# Editing a nanobody against a PqqD family protein

The target was a PqqD family protein from Thermomonas sp.

Target sequence: MEHRRLRRSPDALATQVDGDIMMLVLSTGMYHSLSGVAARIWEVLETPSTLDEISARIAEEYGVSLEQCRMDTQAFLADLSRAGLVDDFA

Starting nanobody, numbered sequentially along the chain: QVQLVEYGGGSVQAGGYLRLSCVASGSTSPISFMGWYRQAPGKERELVASIRRFDFKYYADSVKGRFTISRDNAKNTVYLQMNSLKPEDTAVYYCAAKLESDESRLYWGQGTQVTVSS

Here is the predicted structure of the unmutated complex.
């Protein structure tokens, strides 16, 4: 995952509602919602990005240690991948 | 190991609202998942909404736009705000959680009755 460049899945439709991002995965019909840090990570993924790039931006923006941020971000991106919301940028 | 207790169930008329809360205590490991399930008479228990790290949320199609899951980590509490309630939402609502130490096991609360009359 460290060197993989991740992107928003084309299978995911997203729209903003009152500061939250509401999302639908077309192939599964499942609905998801992101807010706070999660929504910010989704915004960063407007541009395909690596774990390290995402983690560095989030750690700086939120004033937290890069090590802890990277661990939490990695777990979160894995959750997004399992939900079909992100995939590899080819 | 974690104990879960639900609050906030009750009876309301269609179009009304309720807020459920689930308090977690005695957790032996960080909680990786908290969710609300419901079971109507004669039906299987279904996942209604869930929340994971970074407040990554899931909603069943039948409740999207009407229900909102949230949590307060300082109180170890998860909430389900239920708006625009319909008779079809009548069920026993259960809080459930998984621990990071063993995500194969789901812990359950006792359940709270929600009844929506027309």
């Amino acid at each position: 995952m460290e060197h993989r460049r991740l992107r928003r899945s084309p299978d995911a439709l997203a729209t903003q509602v009152d500061g939250d991002i509401m999302m639908l995965v077309l192939s599964t019909g499942m609905y998801h919602s992101l807010s706070g840090v999660a929504a910010r990570i989704w915004e960063v993924l407007e541009t395909p990005s690596t774990l390290d790039e995402i983690s560095a931006r989030i750690a700086e923006e939120y004033g937290v240690s890069l090590e802890q941020c990277r661990m939490d971000t990695q777990a979160f991106l894995a959750d997004l991948s399992r939900a079909g919301l992100v995939d590899d940028f080819a | 190991q974690v104990q879960l207790v639900e609050y906030g169930g009750g009876s309301v008329q269609a179009g009304g609202y309720l807020r459920l809360s689930c308090v977690a205590s005695g957790s032996t490991s960080p909680i990786s998942f908290m969710g609300w399930y419901r079971q109507a008479p004669g039906k299987e228990r279904e996942l209604v909404a869930s929340i994971r790290r970074f407040d990554f949320k899931y909603y069943a199609d039948s409740v999207k736009g009407r229900f909102t899951i949230s949590r307060d980590n300082a109180k170890n509490t998860v909430y389900l705000q239920m708006n625009s309630l319909k008779p079809e939402d009548t069920a026993v609502y259960y809080c459930a959680a998984k621990l990071e130490s063993d995500e194969s096991r789901l812990y359950w609360g006792q359940g709270t009755q929600v009844t929506v009359s027309s």

Every structure and outcome here was predicted by computer, and none was measured at the bench.

## Trial 1: R53H

R53H left predicted affinity about where it was. In the nanobody's CDR2, Arg53 lay against Ala75 and Phe76 on a target helix, and histidine touched the same residues. That contact apparently did not need arginine's length or charge. The starting design remained the current lead.

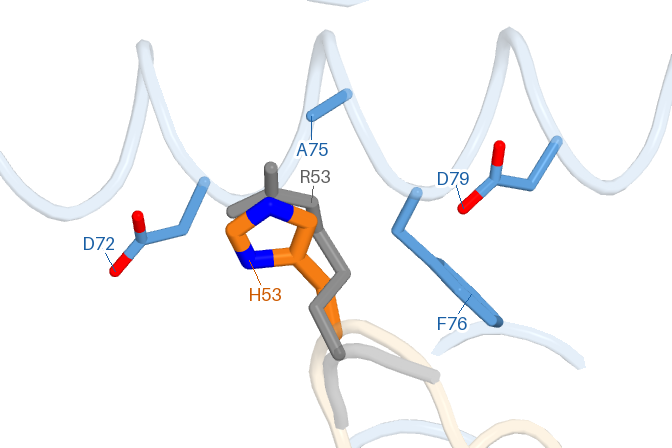
R53H near target Asp72, Ala75, Phe76 and Asp79, with the old side chain in gray, the new one in orange and target residues in blue. In every panel, a dashed line is a polar contact in that particular model; the text goes by what most predictions agree on, which may be fewer bonds.

## Trial 2: F54M/F56S

With F54M/F56S, predicted affinity was far lower. In CDR2, Phe54 had rested against target Val37, Ala38, Ile41, Asp72 and Phe76, while Phe56 had met target His32, Leu34, Phe76, Asp79, Leu80, Ala83 and Leu85. Both rings thus covered largely hydrophobic surface.

The variant could not be placed reliably on the target and was dropped. Methionine is still greasy, so the small, polar serine seemed the likelier culprit, though the edits were not tested apart.

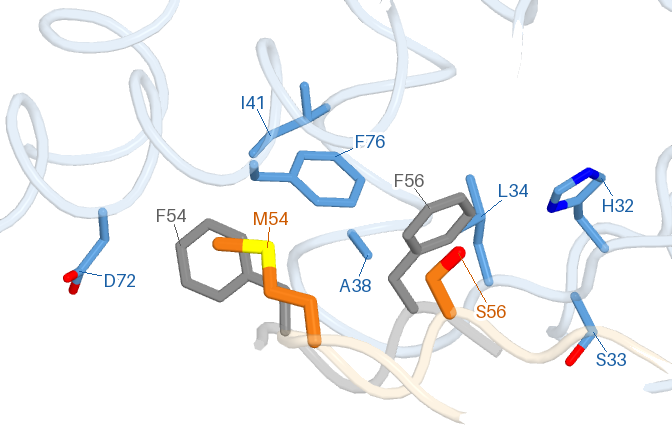
F54M/F56S with target residues including His32, Leu34, Ala38, Ile41 and Phe76.

## Trial 3: F54L/F56G

F54L/F56G lowered predicted affinity sharply. No dependable complex emerged, so there were no new contacts to read. Leucine kept binder position 54 hydrophobic, but glycine removed the side chain that had covered target Leu34 and Leu80, and it may also have loosened the loop. The starting design was kept.

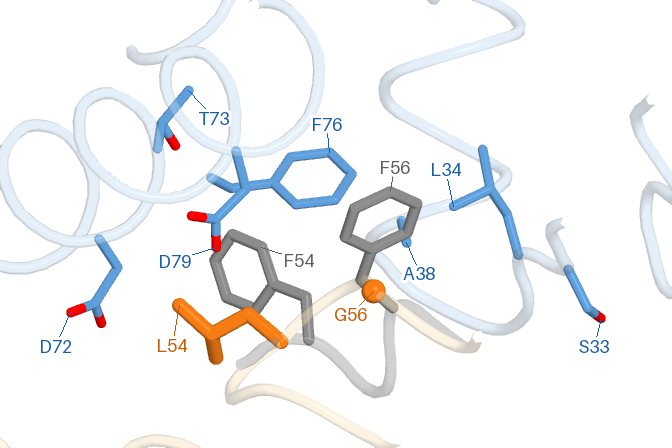
F54L/F56G laid onto the earlier design's pose, near target Leu34, Ala38, Phe76 and Asp79.

## Trial 4: Y58V

Y58V, on its own, gave much higher predicted affinity. Tyr58 in CDR2 had leaned on Met30 and His32 of a target strand, and valine kept both contacts. Next door, binder Lys57 stopped packing against target Ser33 but held on to their backbone hydrogen bond.

The contacts alone did not explain so large a gain. Binder Lys57 and Tyr59 were hydrogen bonded to this strand backbone to backbone, so perhaps a smaller side chain between them let the chains pair more comfortably. This variant became the current lead.

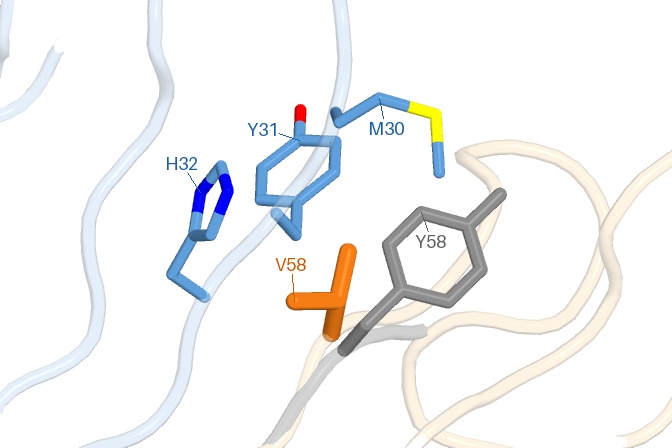
Y58V beside target Met30, Tyr31 and His32.

## Trial 5: R53H/F56L

R53H/F56L moved predicted affinity higher. In the current lead, Arg53 had touched target Ala75 and Phe76 and formed a salt bridge with target Asp72. Histidine gave up the bridge, kept the packing and reached target Asp79, with hydrogen bonding that included a backbone contact. Binder Leu56 retained target His32, Leu34, Phe76, Asp79 and Leu80, but fell short of Ala83 and Leu85.

An aromatic ring was evidently optional at binder position 56. The new bonds to target Asp79 may have helped, but R53H alone had been neutral in the starting design, so neither edit could take sole credit. Both joined Y58V in the current lead.

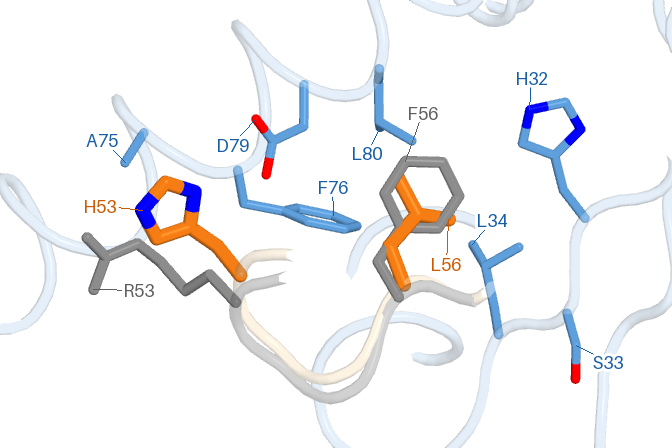
R53H/F56L with target His32, Leu34, Ala75, Phe76, Asp79 and Leu80.

## Trial 6: R52Q/Y59V

After R52Q/Y59V, predicted affinity was lower. Arg52 in CDR2 had made a salt bridge with target Asp79, despite sitting near the positive charge of target Arg82. Glutamine kept the contact but lost the bridge. Binder Val59 preserved the backbone hydrogen bond to target Tyr31, and Glu103 in CDR3 gained a salt bridge with target Arg82.

The cost could have come from the lost charge pair, the missing tyrosine ring or both. Neither edit was carried forward.

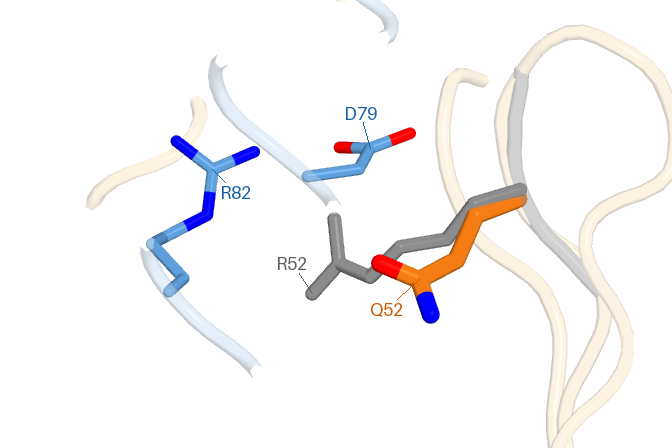
R52Q beside target Asp79 and Arg82.

## Trial 7: D55I/L56Y

D55I/L56Y produced far lower predicted affinity. Locally, the contacts looked richer. Binder Asp55 had only grazed target Ser33, whereas isoleucine met target Ser35 and Ala38 and made a backbone hydrogen bond with the former. Binder Tyr56 kept leucine's neighbors and added a hydrogen bond to target His32.

However, binder His53 lost target Ala75 and Phe76, along with its backbone hydrogen bond to target Asp79. The loop may have shifted to fit the new side chains at the expense of its hold on the helix. The current lead stood.

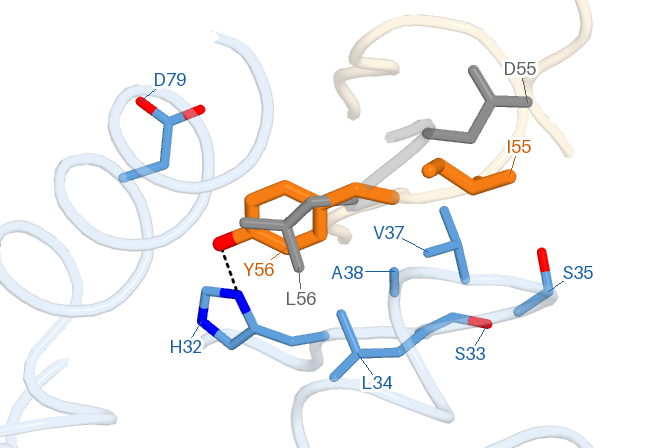
D55I/L56Y with target His32, Ser33, Leu34, Ser35, Ala38 and Asp79.

## Trial 8: K57S/Y59L

For K57S/Y59L, predicted affinity came out much lower. Binder Ser57 and Leu59 maintained the backbone hydrogen bonds to target Ser33 and Tyr31, respectively, while binder Val58 lost touch with target Met30.

That modest difference hardly accounted for the drop. The original side chains may have helped hold this part of CDR2 in shape, and they stayed in the current lead.

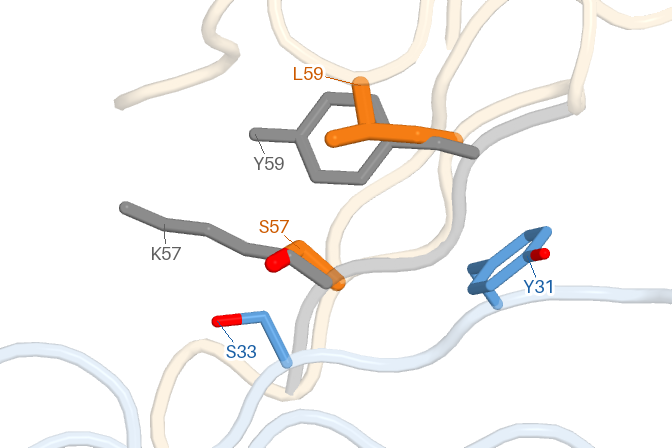
K57S/Y59L alongside target Tyr31 and Ser33.

## Trial 9: F54Y/K57P

F54Y/K57P sent predicted affinity far lower, and the variant was set aside with no trustworthy bound structure. Tyrosine added a hydroxyl where binder Phe54 had faced mostly nonpolar target residues such as Val37, Ile41 and Phe76. Proline lacks a backbone NH and fits poorly in paired strands, so it could have disrupted the bond between binder position 57 and target Ser33. Either explanation was plausible.

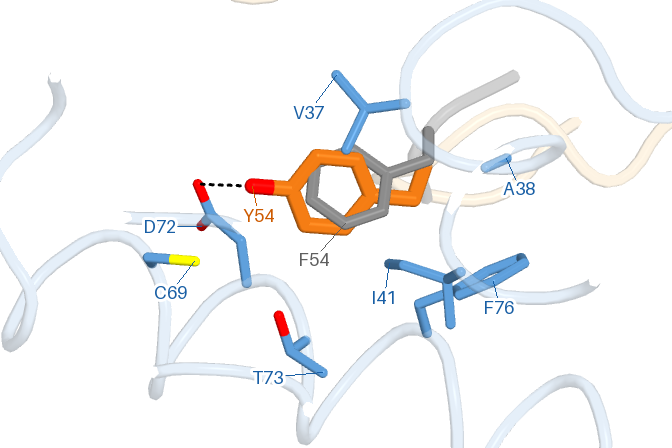
F54Y among target Val37, Ala38, Ile41, Cys69, Asp72, Thr73 and Phe76.

## Trial 10: F54H/Y59R

The F54H/Y59R variant had much lower predicted affinity than the current lead. Its position on the target was too uncertain to interpret. Histidine offered a more polar ring to the greasy patch under binder Phe54, and arginine put a flexible, charged side chain where binder Tyr59 had paired with target Tyr31. Their effects could not be separated, and both were discarded.

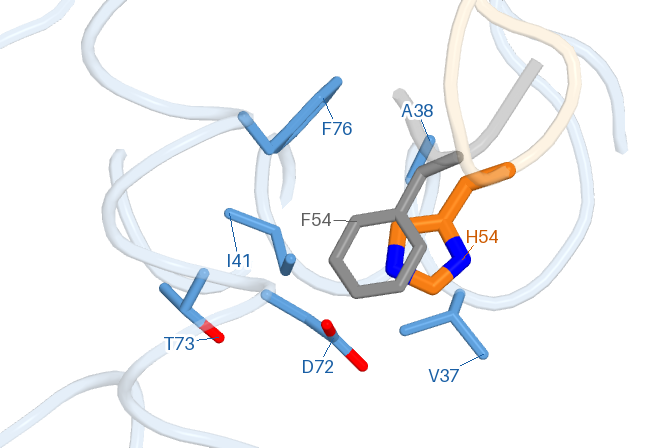
F54H near target Val37, Ala38, Ile41 and Phe76.

## Trial 11: F54L/V58S

With F54L/V58S, predicted affinity climbed much higher. Binder Leu54 touched target Ala38 and Phe76, giving up phenylalanine's contacts with target Val37, Ile41 and Asp72. Binder Ser58 let go of target Met30 but stayed against target His32 and gained a hydrogen bond to it. Binder His53 and Leu56 both lost contact with target Phe76.

Less packing therefore accompanied a better prediction. The serine hydrogen bond might have been responsible, or the smaller side chains might have eased the fit. F54L had also appeared in trial 3, which hinted that glycine had been the trouble there, although the background differed. Both edits entered the current lead.

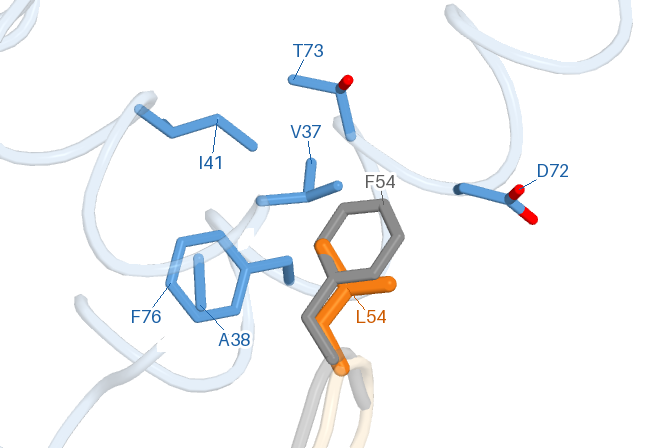
F54L with target Val37, Ala38, Ile41, Asp72, Thr73 and Phe76.

## Trial 12: R52H/S58A

R52H/S58A resulted in lower predicted affinity. Binder His52 still touched target Asp79, but without the salt bridge, and binder Ala58 still touched target His32, but without the hydrogen bond. Binder His53 and Leu56 regained target Phe76, which apparently did not compensate.

The result fitted a useful role for the serine hydroxyl, though the simultaneous loss of arginine left that unproven. The current lead was retained.

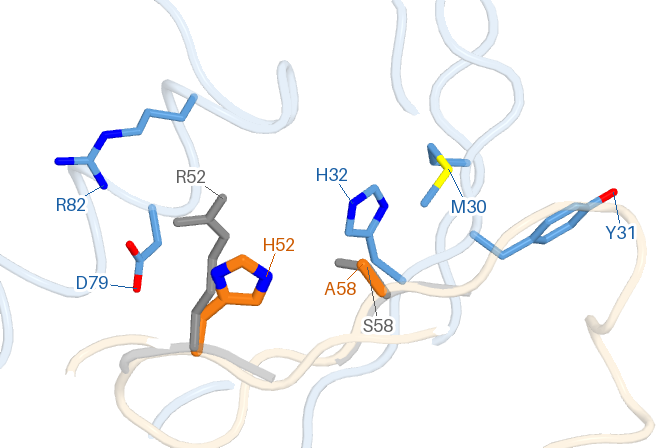
R52H/S58A with target Met30, Tyr31, His32, Asp79 and Arg82.

## Trial 13: L56Q/K57I

L56Q/K57I made predicted affinity far lower. Binder Leu56 had contacted target Leu34, Asp79 and Leu80, of which glutamine kept only Leu34. Binder Ile57 preserved the backbone bond to target Ser33. Elsewhere, binder Arg52 lost its bridge to target Asp79 and binder Ser58 no longer packed against target His32, although binder His53 recovered target Phe76.

A polar amide probably suited the target's leucines poorly, but isoleucine may have contributed too. The pair was not kept.

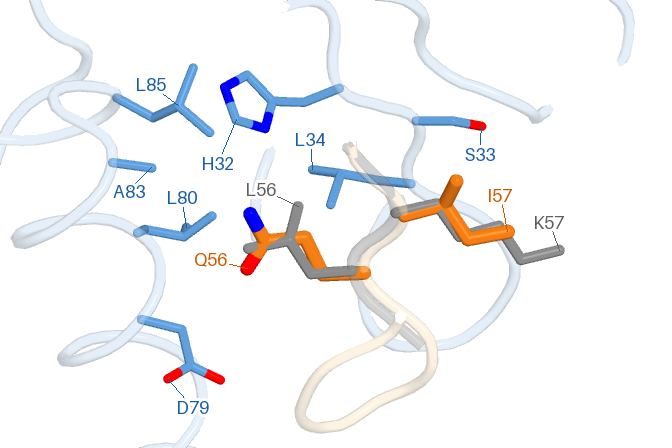
L56Q/K57I near target His32, Ser33, Leu34, Asp79 and Leu80.

## Trial 14: R52A/E103R

R52A/E103R left predicted affinity essentially unchanged. The salt bridges from binder Arg52 to target Asp79 and from binder Glu103 to target Arg82 both disappeared. The alanine merely brushed target Asp79, the new arginine hardly reached target Ala75, and binder His53 regained target Phe76.

Those bridges may have been worth little, or their loss may have been offset by removing the repulsion between binder Arg52 and target Arg82. This cast suspicion on Y59V and S58A in trials 6 and 12. The current lead did not change.

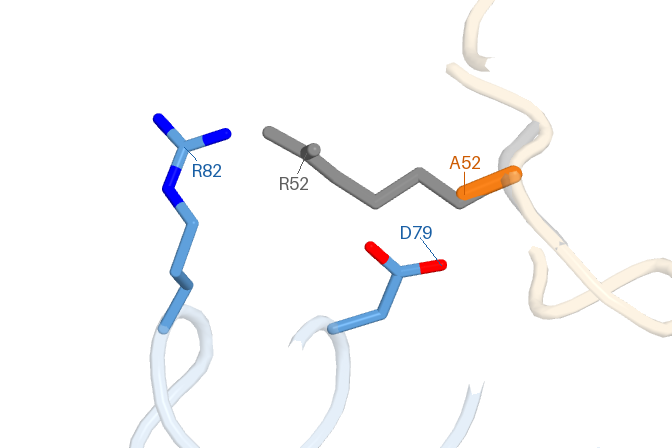
R52A next to target Asp79 and Arg82.

## Trial 15: S58H

S58H, made alone, led to much lower predicted affinity. Histidine touched target Met30 and His32, and traded serine's hydrogen bond to the latter for one to the backbone of target Tyr31. Binder Tyr59 picked up packing against that tyrosine, while binder framework residue Asp61 lost it.

Together with Y58V, this suggested that a ring at binder position 58 was too bulky for a good fit along the strand, even when it could hydrogen bond. Serine stayed.

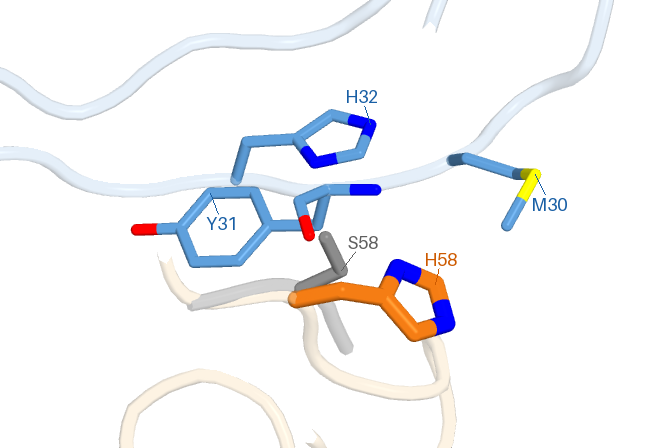
S58H beside target Met30, Tyr31 and His32.

## Trial 16: L54I/S58P

Following L54I/S58P, predicted affinity was far lower, and no convincing binding arrangement was found. Proline removed the hydroxyl that had bonded to target His32 and probably distorted the paired backbone. Isoleucine, branching closer to the backbone than leucine, may also have sat differently against target Ala38 and Phe76. Neither edit was adopted.

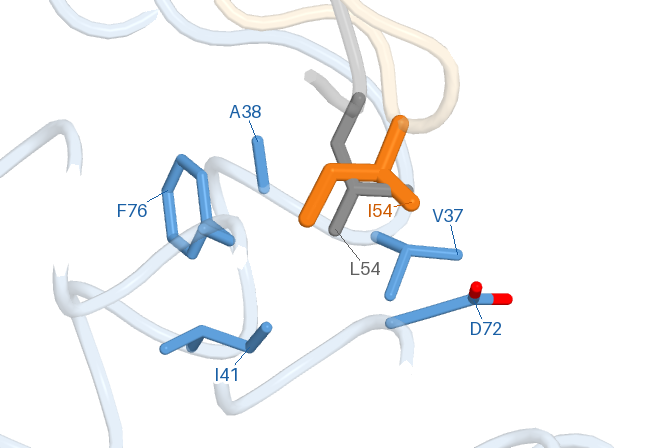
L54I with target Val37, Ala38, Ile41, Asp72 and Phe76.

## The overall best: R53H/F54L/F56L/Y58S

The best design came from trial 11. Its predicted affinity was far higher than the starting nanobody's, and its interface was modelled with confidence.

Final sequence: QVQLVEYGGGSVQAGGYLRLSCVASGSTSPISFMGWYRQAPGKERELVASIRHLDLKSYADSVKGRFTISRDNAKNTVYLQMNSLKPEDTAVYYCAAKLESDESRLYWGQGTQVTVSS

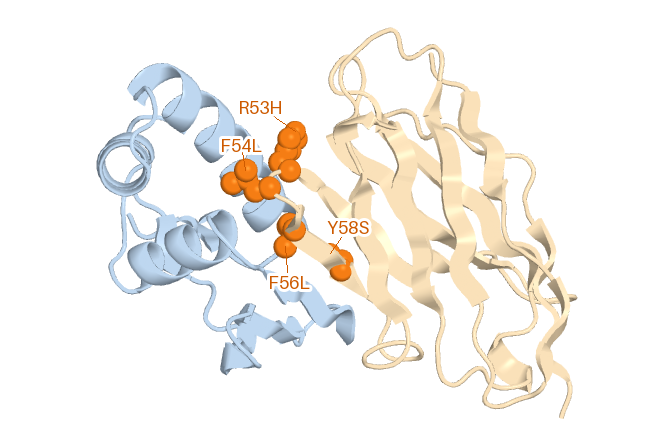
The whole final complex, with the target in pale blue, the binder in pale orange and the side chains changed from the start as orange spheres.

## What this target wants from a binder

The predictions favored an interface carried by CDR2, which spanned a target strand and the neighboring helices. Binder Lys57 and Tyr59 paired through their backbones with target Ser33 and Tyr31, and binder framework residues Asp61 and Lys64 rested against that same tyrosine. Every variant that replaced Lys57 or Tyr59 fared worse, though always with a second edit present.

Binder position 58 gave the clearest lesson: small side chains were favored over rings. Valine beat tyrosine, and serine, hydrogen bonded to target His32, beat histidine.

At binder positions 54 and 56, the predictions favored hydrophobic side chains. The best design had leucine at both, the first against target Ala38 and Phe76 and the second against target Leu34, Asp79 and Leu80. Binder His53 supplied hydrogen bonds to target Asp79, whereas the salt bridges from binder Arg52 and Glu103 could be removed together at little predicted cost.

The edits to avoid, judging from paired trials only, were polar side chains at binder positions 54 and 56, glycine at 56, and proline at 57 or 58. Overall, the predictions favored a compact fit along the strand and helices, and extra contacts did not by themselves bring higher predicted affinity.